Designing a helical minibinder for bacterial cytidine deaminase

This site on bacterial cytidine deaminase mixes greasy side chains with acidic, basic and polar groups, spread over strands, loops and helices. A binder must cover the nonpolar surface without burying polar groups that lack a partner. Here a 64-residue minibinder meets it with two helices. All structures and effects described are computed, not measured.

Target sequence: MTEPTLDDYKTLLAAAEAVKERAYAPYSRFRVGAAVLAKSGVSYSGCNVENVSFGLTLCAERVALASAVAAGEREFLAVAIATDKDEPVSPCGACRQVLAEFGGDMVVVLPGKNGPTLRPLDSLLPSGFGPADLPPPGGAPPPKE

Starting binder: DNEFILSILERILDLLYELMVKLVKKARKEKNGKEKKALNEAIEITQTMIEITVDIRDEVRKNQ

Backbone model:
Amino acid sequence: MTEPTLDDYKTLLAAAEAVKERAYAPYSRFRVGAAVLAKSGVSYSGCNVENVSFGLTLCAERVALASAVAAGEREFLAVAIATDKDEPVSPCGACRQVLAEFGGDMVVVLPGKNGPTLRPLDSLLPSGFGPADLPPPGGAPPPKE
Amino acid sequence: DNEFILSILERILDLLYELMVKLVKKARKEKNGKEKKALNEAIEITQTMIEITVDIRDEVRKNQ
């Protein structure tokens, strides 16, 4: 796939809307669906899967991305996110970082009143955290592995 | 004539979405940080123009 068209973005958003309906969100009652578009042209969907232990909750964006990676995808053009809210909801900070691992040039596709809202992922990442921001390995050995 | 105004607003929206897709495509390919930042700003402005145009269209429809 070369470059997505408006119709490609609309189709991706519709996939996110559809999978949102399958979310497992009994605790928050807030459903999220996501779909990633790989450079191959194949899309992969995911929805949030909550757990009573909050640290074990899986967000829709991560589920979609993990599915794509498991299918062998490494390059992505866009991610669509749909929620129960009428206004667009951007990915949370942790999900932005997970998505950015595969390229800040990915387009975030969100619902709008009339059509999709399009935002480059890197326009949502003002800090620019990456591997270079990690502390260098010290002289001491790492903690027990 | 509200119908004429609505037709103009719909045409403006079509052009703004066409521009948005072109800006996003260009920003994806741009490697120069200053140029990319300018494209991201243009995307933000274009999105704002879409939202304003939609609000105007909806207000015109409501007052027909």
């Amino acid at each position: 796939m070369t470059e997505p068209t408006l119709d490609d973005y609309k189709t991706l958003l519709a996939a996110a809307e559809a999978v949102k309906e399958r979310a497992y969100a009994p605790y928050s009652r807030f459903r999220v669906g996501a779909a990633v578009l790989a450079k191959s042209g194949v899309s992969y969907s995911g929805c949030n899967v909550e757990n009573v232990s909050f640290g074990l909750t899986l967000c829709a964006e991560r589920v979609a991305l993990a599915s794509a990676v498991a299918a062998g995808e490494r390059e992505f053009l866009a991610v669509a996110i749909a929620t129960d809210k009428d206004e667009p909801v951007s990915p949370c900070g942790a999900c932005r970082q997970v998505l950015a691992e595969f390229g800040g040039d990915m387009v975030v596709v969100l619902p709008g009143k009339n059509g999709p809202t399009l935002r480059p992922l890197d326009s949502l990442l003002p800090s620019g955290f990456g591997p270079a921001d990690l502390p260098p390995p010290g002289g001491a050995p790492p903690p027990k592995e | 004539d509200n119908e004429f105004i609505l037709s103009i607003l719909e045409r403006i929206l079509d052009l703004l979405y066409e521009l948005m897709v072109k800006l996003v495509k260009k920003a994806r390919k741009e490697k120069n940080g200053k140029e990319k930042k300018a494209l991201n700003e243009a995307i933000e402005i274009t999105q704002t123009m879409i939202e304003i145009t939609v609000d105007i269209r909806d207000e015109v429809r409501k007052n027909q």

Substitutions are always in the binder. Each candidate is compared with the parent sequence, meaning the best design so far.

Problem: What is the predicted verdict on R28F with K29R and D55E?

Solution: Strongly detrimental. In the parent, Arg28 of helix 1 forms salt bridges with target Glu3 and Asp105, Lys29 touches that same glutamate, and Asp55 of helix 2 pairs with target Lys113. The candidate has no reliable modelled pose. Only R28F removes a charge, making it the likeliest, though unproven, cause.

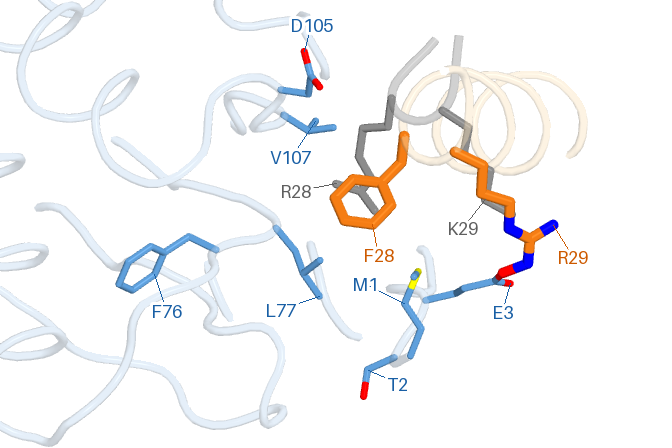
R28F and K29R near target Glu3 and Asp105, with old side chains gray, new ones orange and target residues blue. In every panel, a dashed line is a polar contact in that particular model; only those that persist from model to model count as bonds in the text.

Problem: Is R57D predicted to bind better than the parent, worse, or the same?

Solution: Worse. Arg57, late in helix 2, hydrogen-bonds to Asn114 in a target loop. Aspartate makes no lasting contact, probably because it is short and cannot donate a hydrogen bond.

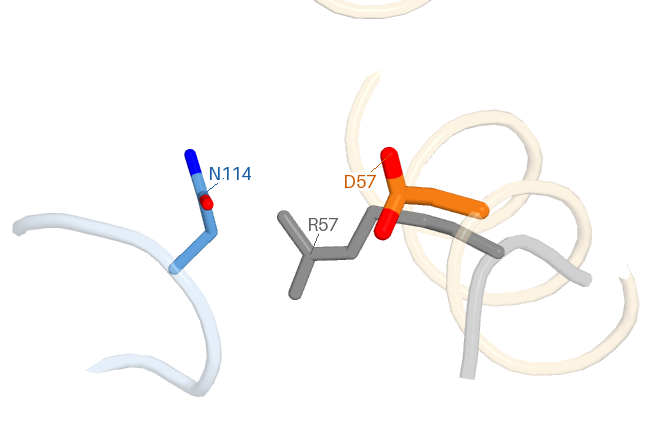
R57D beside target Asn114.

Problem: Would a candidate with Y17H, I43M and V54S be expected to outcompete the parent?

Solution: No, plausibly it would lose. Tyr17 of helix 1 rests on target Leu6 and Gly115 and hydrogen-bonds to Asn114 and the Gly115 backbone. Histidine keeps Leu6 and Asn114 but loses Gly115. In helix 2, Met43 meets target Pro120 as isoleucine does, while Ser54 gives up most of valine's packing on target Lys113 and Asn114. Either loss could matter.

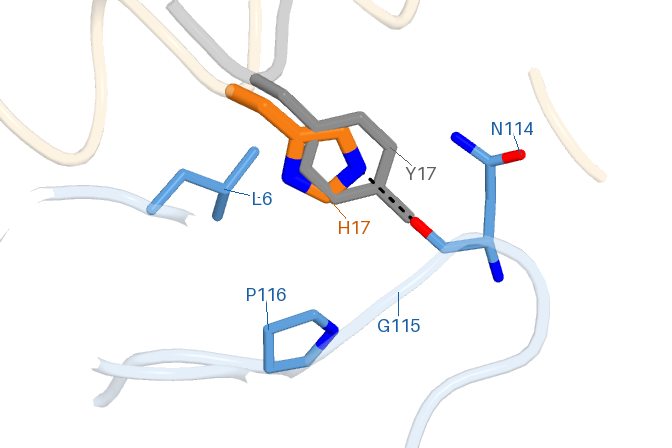
Y17H among target Leu6, Asn114 and Gly115.

Problem: Predict the consequence of K25Y, Q47Y and D55E for target engagement.

Solution: Probably little change, so the parent stays. Tyr25 touches target Glu3 as lysine does. Tyr47 trades glutamine's hydrogen bond to target Thr117 for one to the Leu118 backbone and adds packing on Arg119. Glu55 loses the salt bridge to target Lys113. Gains and losses may cancel.

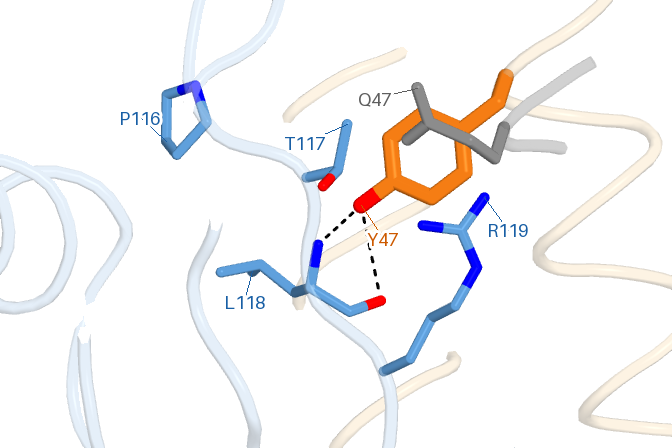
Q47Y beside target Thr117, Leu118 and Arg119.

Problem: State whether R57L is predicted to be favourable or unfavourable for binding.

Solution: Unfavourable. Leucine cannot replace arginine's hydrogen bond to target Asn114, and binder Tyr17 also loses its bond to the target Gly115 backbone. Since a neutral residue suffers as well as an acidic one, the missing bond is a likelier explanation than charge repulsion alone.

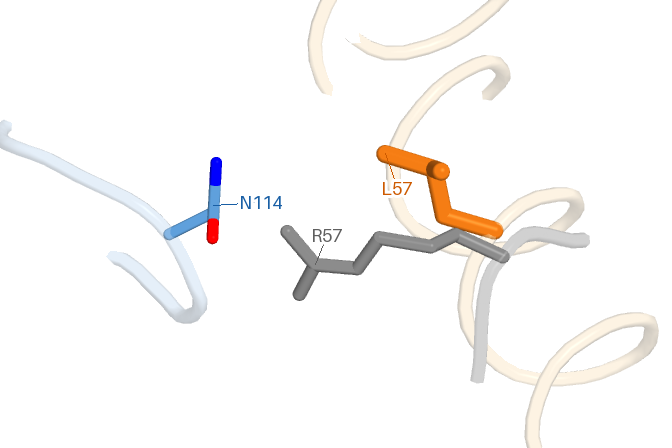
R57L beside target Asn114.

Problem: Is a candidate with L13M, V21A and R28T predicted to lose affinity?

Solution: Yes, a great deal. In the parent's helix 1, Leu13 only grazes target Asn114, Val21 packs against target Leu6, and Arg28 bridges the target's acidic pair. No dependable pose emerges for the candidate. Threonine lacks arginine's reach and charge, but the smaller Ala21 may share the blame.

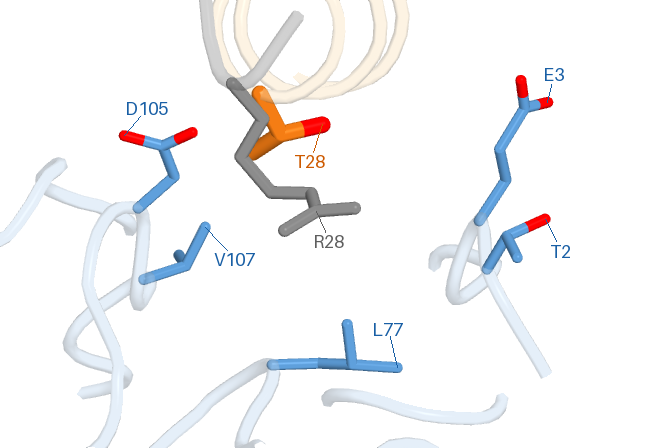
R28T near target Glu3, Asp105 and Val107.

Problem: What is the predicted verdict on V24A with N40L and R57F?

Solution: Strongly detrimental. Val24 of helix 1 sits on the target's strand residues Val107 and Leu118, a greasy patch that alanine largely vacates. Leu40 meets target Pro120, whereas asparagine touches Ser123, and Phe57 loses the bond to target Asn114. Lost packing probably compounds the lost hydrogen bond.

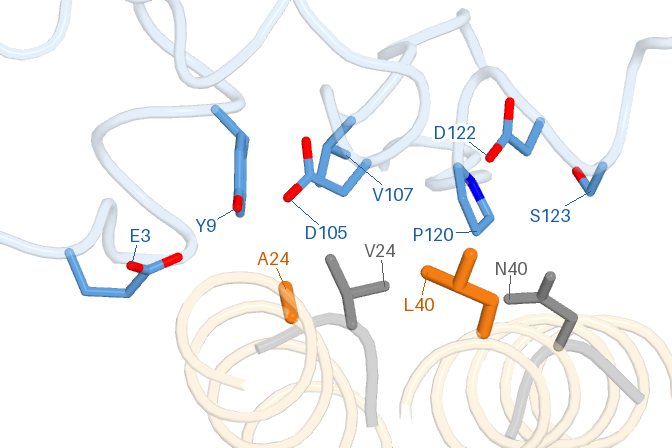
N40L and V24A with target Val107, Pro120 and Ser123.

Problem: Should Y17I with K29R and V54Q bind better than the parent, worse, or the same?

Solution: Far worse, by prediction. Ile17 touches target Leu6 and Asn114 but cannot make tyrosine's hydrogen bonds. Arg29 still meets target Glu3, and Gln54 keeps target Lys113 while hydrogen-bonding to Asn114. Tyrosine's removal is the natural suspect, though it is not tested alone.

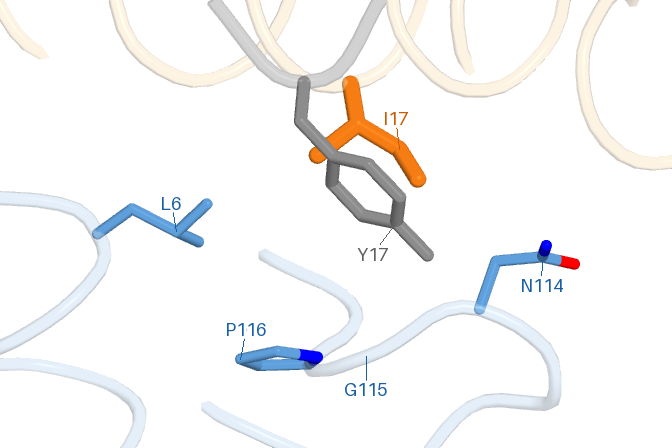
Y17I among target Leu6, Asn114 and Gly115.

Problem: Would a candidate with V24W, K29G and N40H be expected to outcompete the parent?

Solution: No, plausibly it would lose by a wide margin, and its placement is uncertain. Tryptophan may be too bulky for valine's place on target Val107 and Leu118. Glycine removes the side chain touching target Glu3 and may loosen helix 1. The effect of histidine, replacing the asparagine on target Ser123, cannot be separated out.

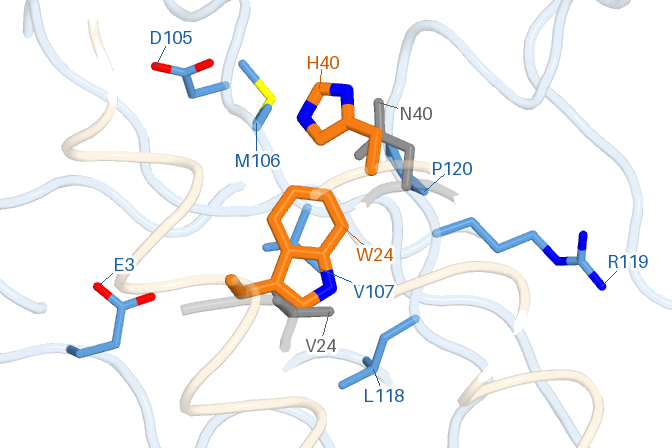
V24W and N40H near target Val107, Leu118 and Pro120.

Problem: Predict the consequence of R28K, E44D and D55F for target engagement.

Solution: Probably weaker engagement. Lys28 still packs on target Asp105 and Val107 but forms neither of arginine's salt bridges, so positive charge alone seems insufficient. Asp44 in helix 2 preserves the pairing with target Arg119, while Phe55 forfeits the one with Lys113 and may add to the cost.

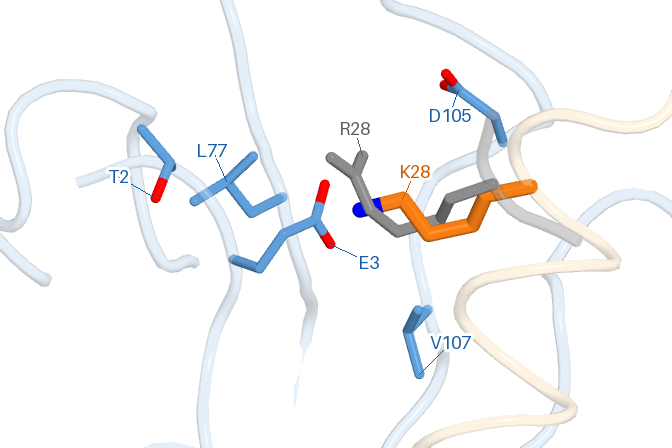
R28K near target Glu3, Asp105 and Val107.

Problem: State whether Y17V with R28D and R57H is predicted to be favourable or unfavourable.

Solution: Very unfavourable. Valine cannot form tyrosine's hydrogen bonds to the target loop, aspartate brings negative charge toward target Glu3 and Asp105, and histidine may fall short of target Asn114. With no trustworthy pose, these remain inferences from the parent's contacts.

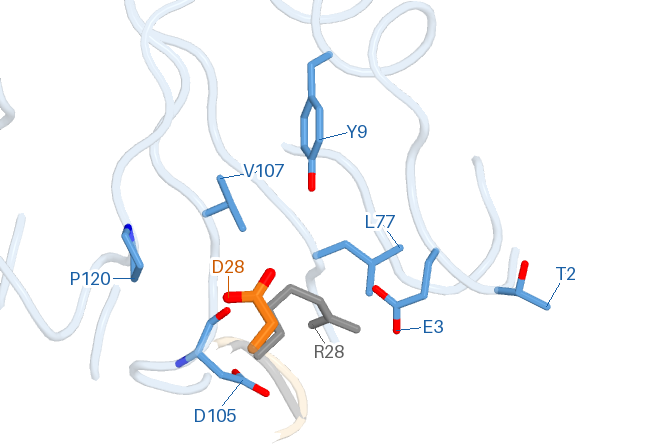
R28D, laid onto the parent's pose, near target Glu3 and Asp105.

Problem: Is the N40H candidate predicted to lose affinity?

Solution: No, it is predicted to gain, and it becomes the parent sequence. Asn40 in helix 2 touches only target Ser123. Histidine keeps that contact, extends to Pro120 and Asp122, and hydrogen-bonds to the aspartate. Its polar ring appears well suited to a proline flanked by an acid. The earlier setback involving N40H therefore probably stems from V24W, K29G or both.

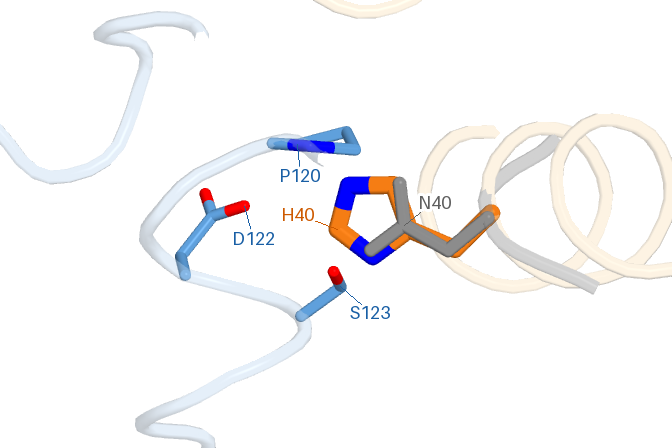
N40H with target Pro120, Asp122 and Ser123.

Problem: What is the predicted verdict on K25A?

Solution: Beneficial, and it is carried forward. Lys25 in helix 1 touches target Glu3 without a salt bridge, and alanine retains that contact. Binder Val21 now reaches target Tyr9, while Arg28 packs on target Glu3 and hydrogen-bonds to the Leu77 backbone. The small, helix-favouring residue may let its neighbours settle more snugly.

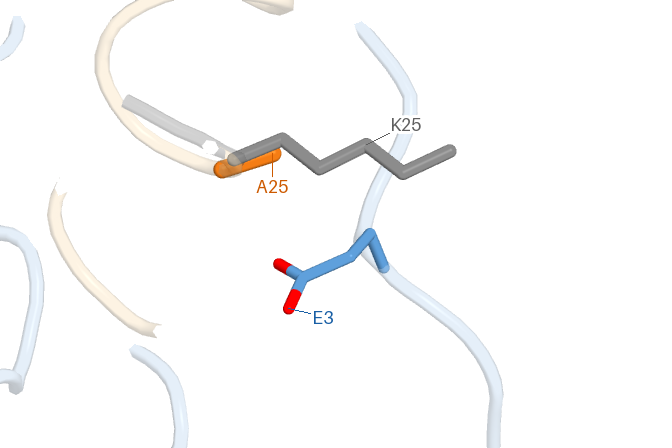
K25A beside target Glu3.

Problem: Is E41R predicted to bind better than the parent, worse, or the same?

Solution: Worse. Neither residue at this helix 2 position keeps in touch with the target. Elsewhere, binder Val24 loses target Tyr9 and Arg28 gains a hydrogen bond to it. The contacts offer no clear explanation.

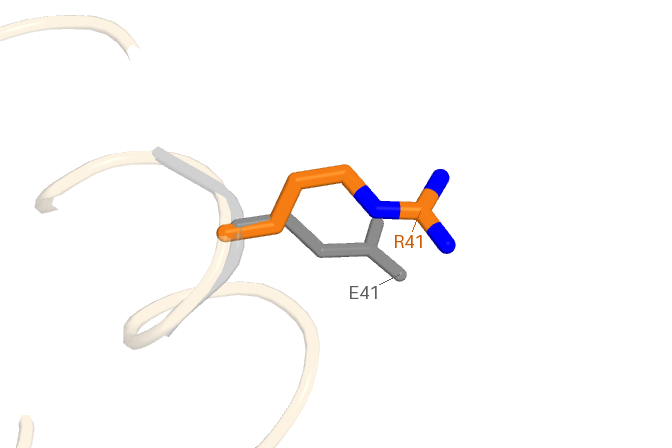
E41R, with no target residue close enough to be drawn.

Problem: Would the R28H candidate be expected to outcompete the parent?

Solution: No, plausibly it would lose badly. Arg28 now forms a salt bridge with target Glu3 and hydrogen-bonds to the backbones of Leu77 and Asp105. Histidine keeps the Asp105 bond and packs on Leu77, but loses Glu3 and the Leu77 bond. This lone substitution suggests that arginine's length and charged, hydrogen-donating tip matter.

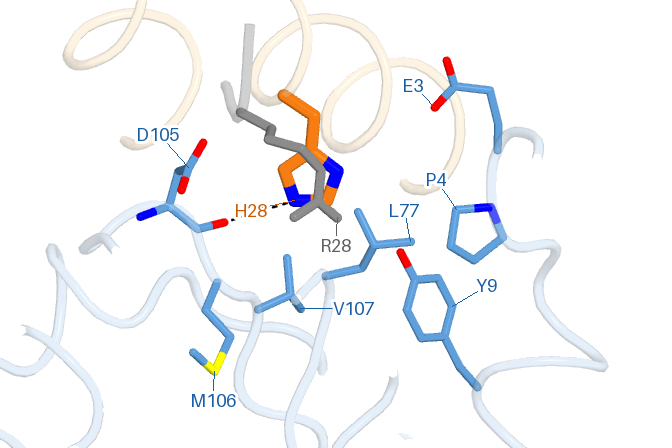
R28H among target Glu3, Leu77 and Asp105.

Problem: Predict the consequence of M20N, K36R and Q47N for target engagement.

Solution: Probably stronger engagement, and all three enter the parent sequence. Arg36 in helix 2 keeps lysine's salt bridge to target Asp122 and also reaches Asp105. Asn47 exchanges packing on target Thr117 for a hydrogen bond to the Leu118 backbone. Asn20 in helix 1 surrenders most of methionine's contact with that leucine. The polar gains may outweigh this loss, but no single substitution can be credited.

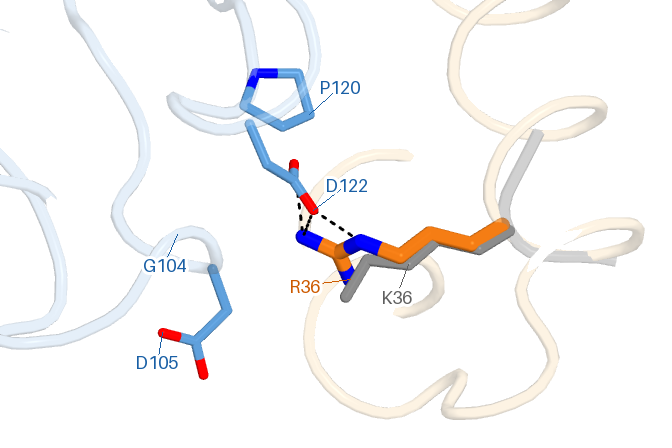
K36R near target Asp105 and Asp122.

Problem: State whether R28H is predicted to be favourable or unfavourable in this new parent.

Solution: Unfavourable. Histidine holds target Asp105 but loses arginine's contacts with Glu3 and Leu77. Binder Lys29 picks up a salt bridge to target Glu3, which may explain why the penalty is milder than before.

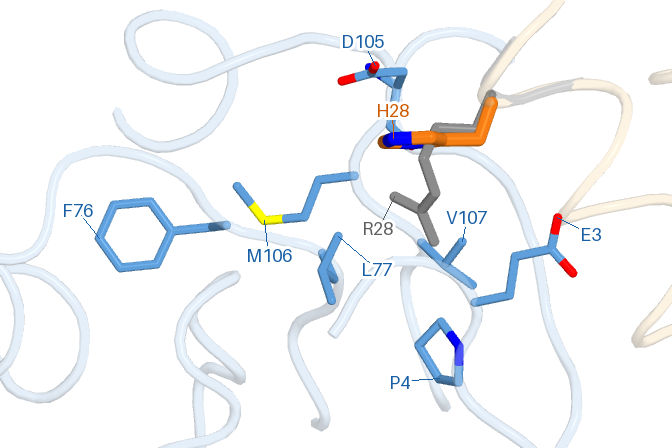
R28H with target Glu3, Leu77 and Asp105.

Problem: Is a candidate with N20G, V21R and V24A predicted to lose affinity?

Solution: Yes, heavily. Arg21 keeps valine's packing on target Thr5, Leu6 and Tyr9, adding a salt bridge to Glu3 and a hydrogen bond to the Pro4 backbone. However, Ala24 largely abandons target Tyr9, Val107 and Leu118, and binder Arg28 loses its bond to the target Leu77 backbone. Gly20, like asparagine, only brushes target Leu118 and may weaken the helix. The new polar contacts apparently cannot repay these costs.

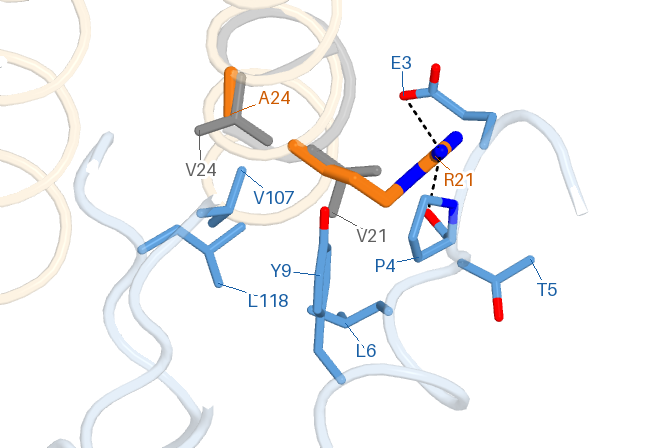
V21R and V24A with target Glu3, Leu6, Tyr9, Val107 and Leu118.

The best design carries M20N, K25A, K36R, N40H and Q47N. It is predicted to bind far better than the starting binder, with a confidently modelled interface.

Final binder: DNEFILSILERILDLLYELNVKLVAKARKEKNGKERKALHEAIEITNTMIEITVDIRDEVRKNQ

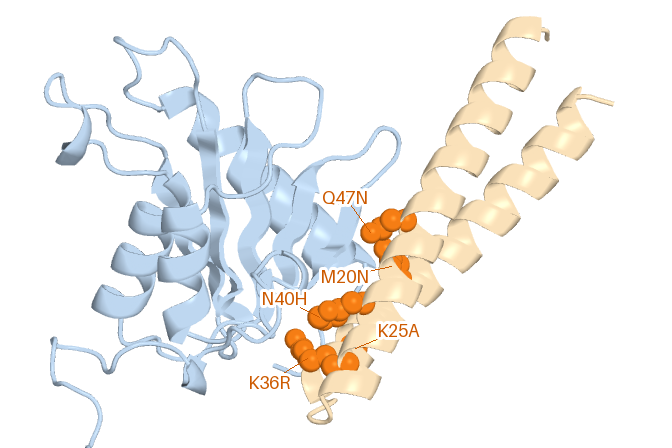
The final complex, with the target pale blue, the binder pale orange and side chains that differ from the start as orange spheres.

For this target, the predictions favour a nonpolar centre surrounded by polar side chains that reach their partners. The clearest evidence, from single substitutions, supports binder Arg28 beside target Glu3, Leu77 and Asp105, Arg57 at target Asn114, His40 over target Pro120 and Asp122, and a small alanine at binder position 25.

Combined substitutions suggest keeping binder Tyr17 for packing and hydrogen bonds at the target's Asn114–Gly115 loop, and a medium-sized hydrophobe such as Val24 on target Val107 and Leu118. They also support binder Arg36 near target Asp122 and Asn47 at the target Leu118 backbone. In the model, binder Val21, Ile43 and Val54 complete the packing, while Glu44 and Asp55 pair with target Arg119 and Lys113.

The predictions argue against replacing Arg28 or Arg57, against reversing the charge at position 41 and, less directly, against removing Tyr17, shrinking or greatly enlarging position 24, or putting glycine into helix 1.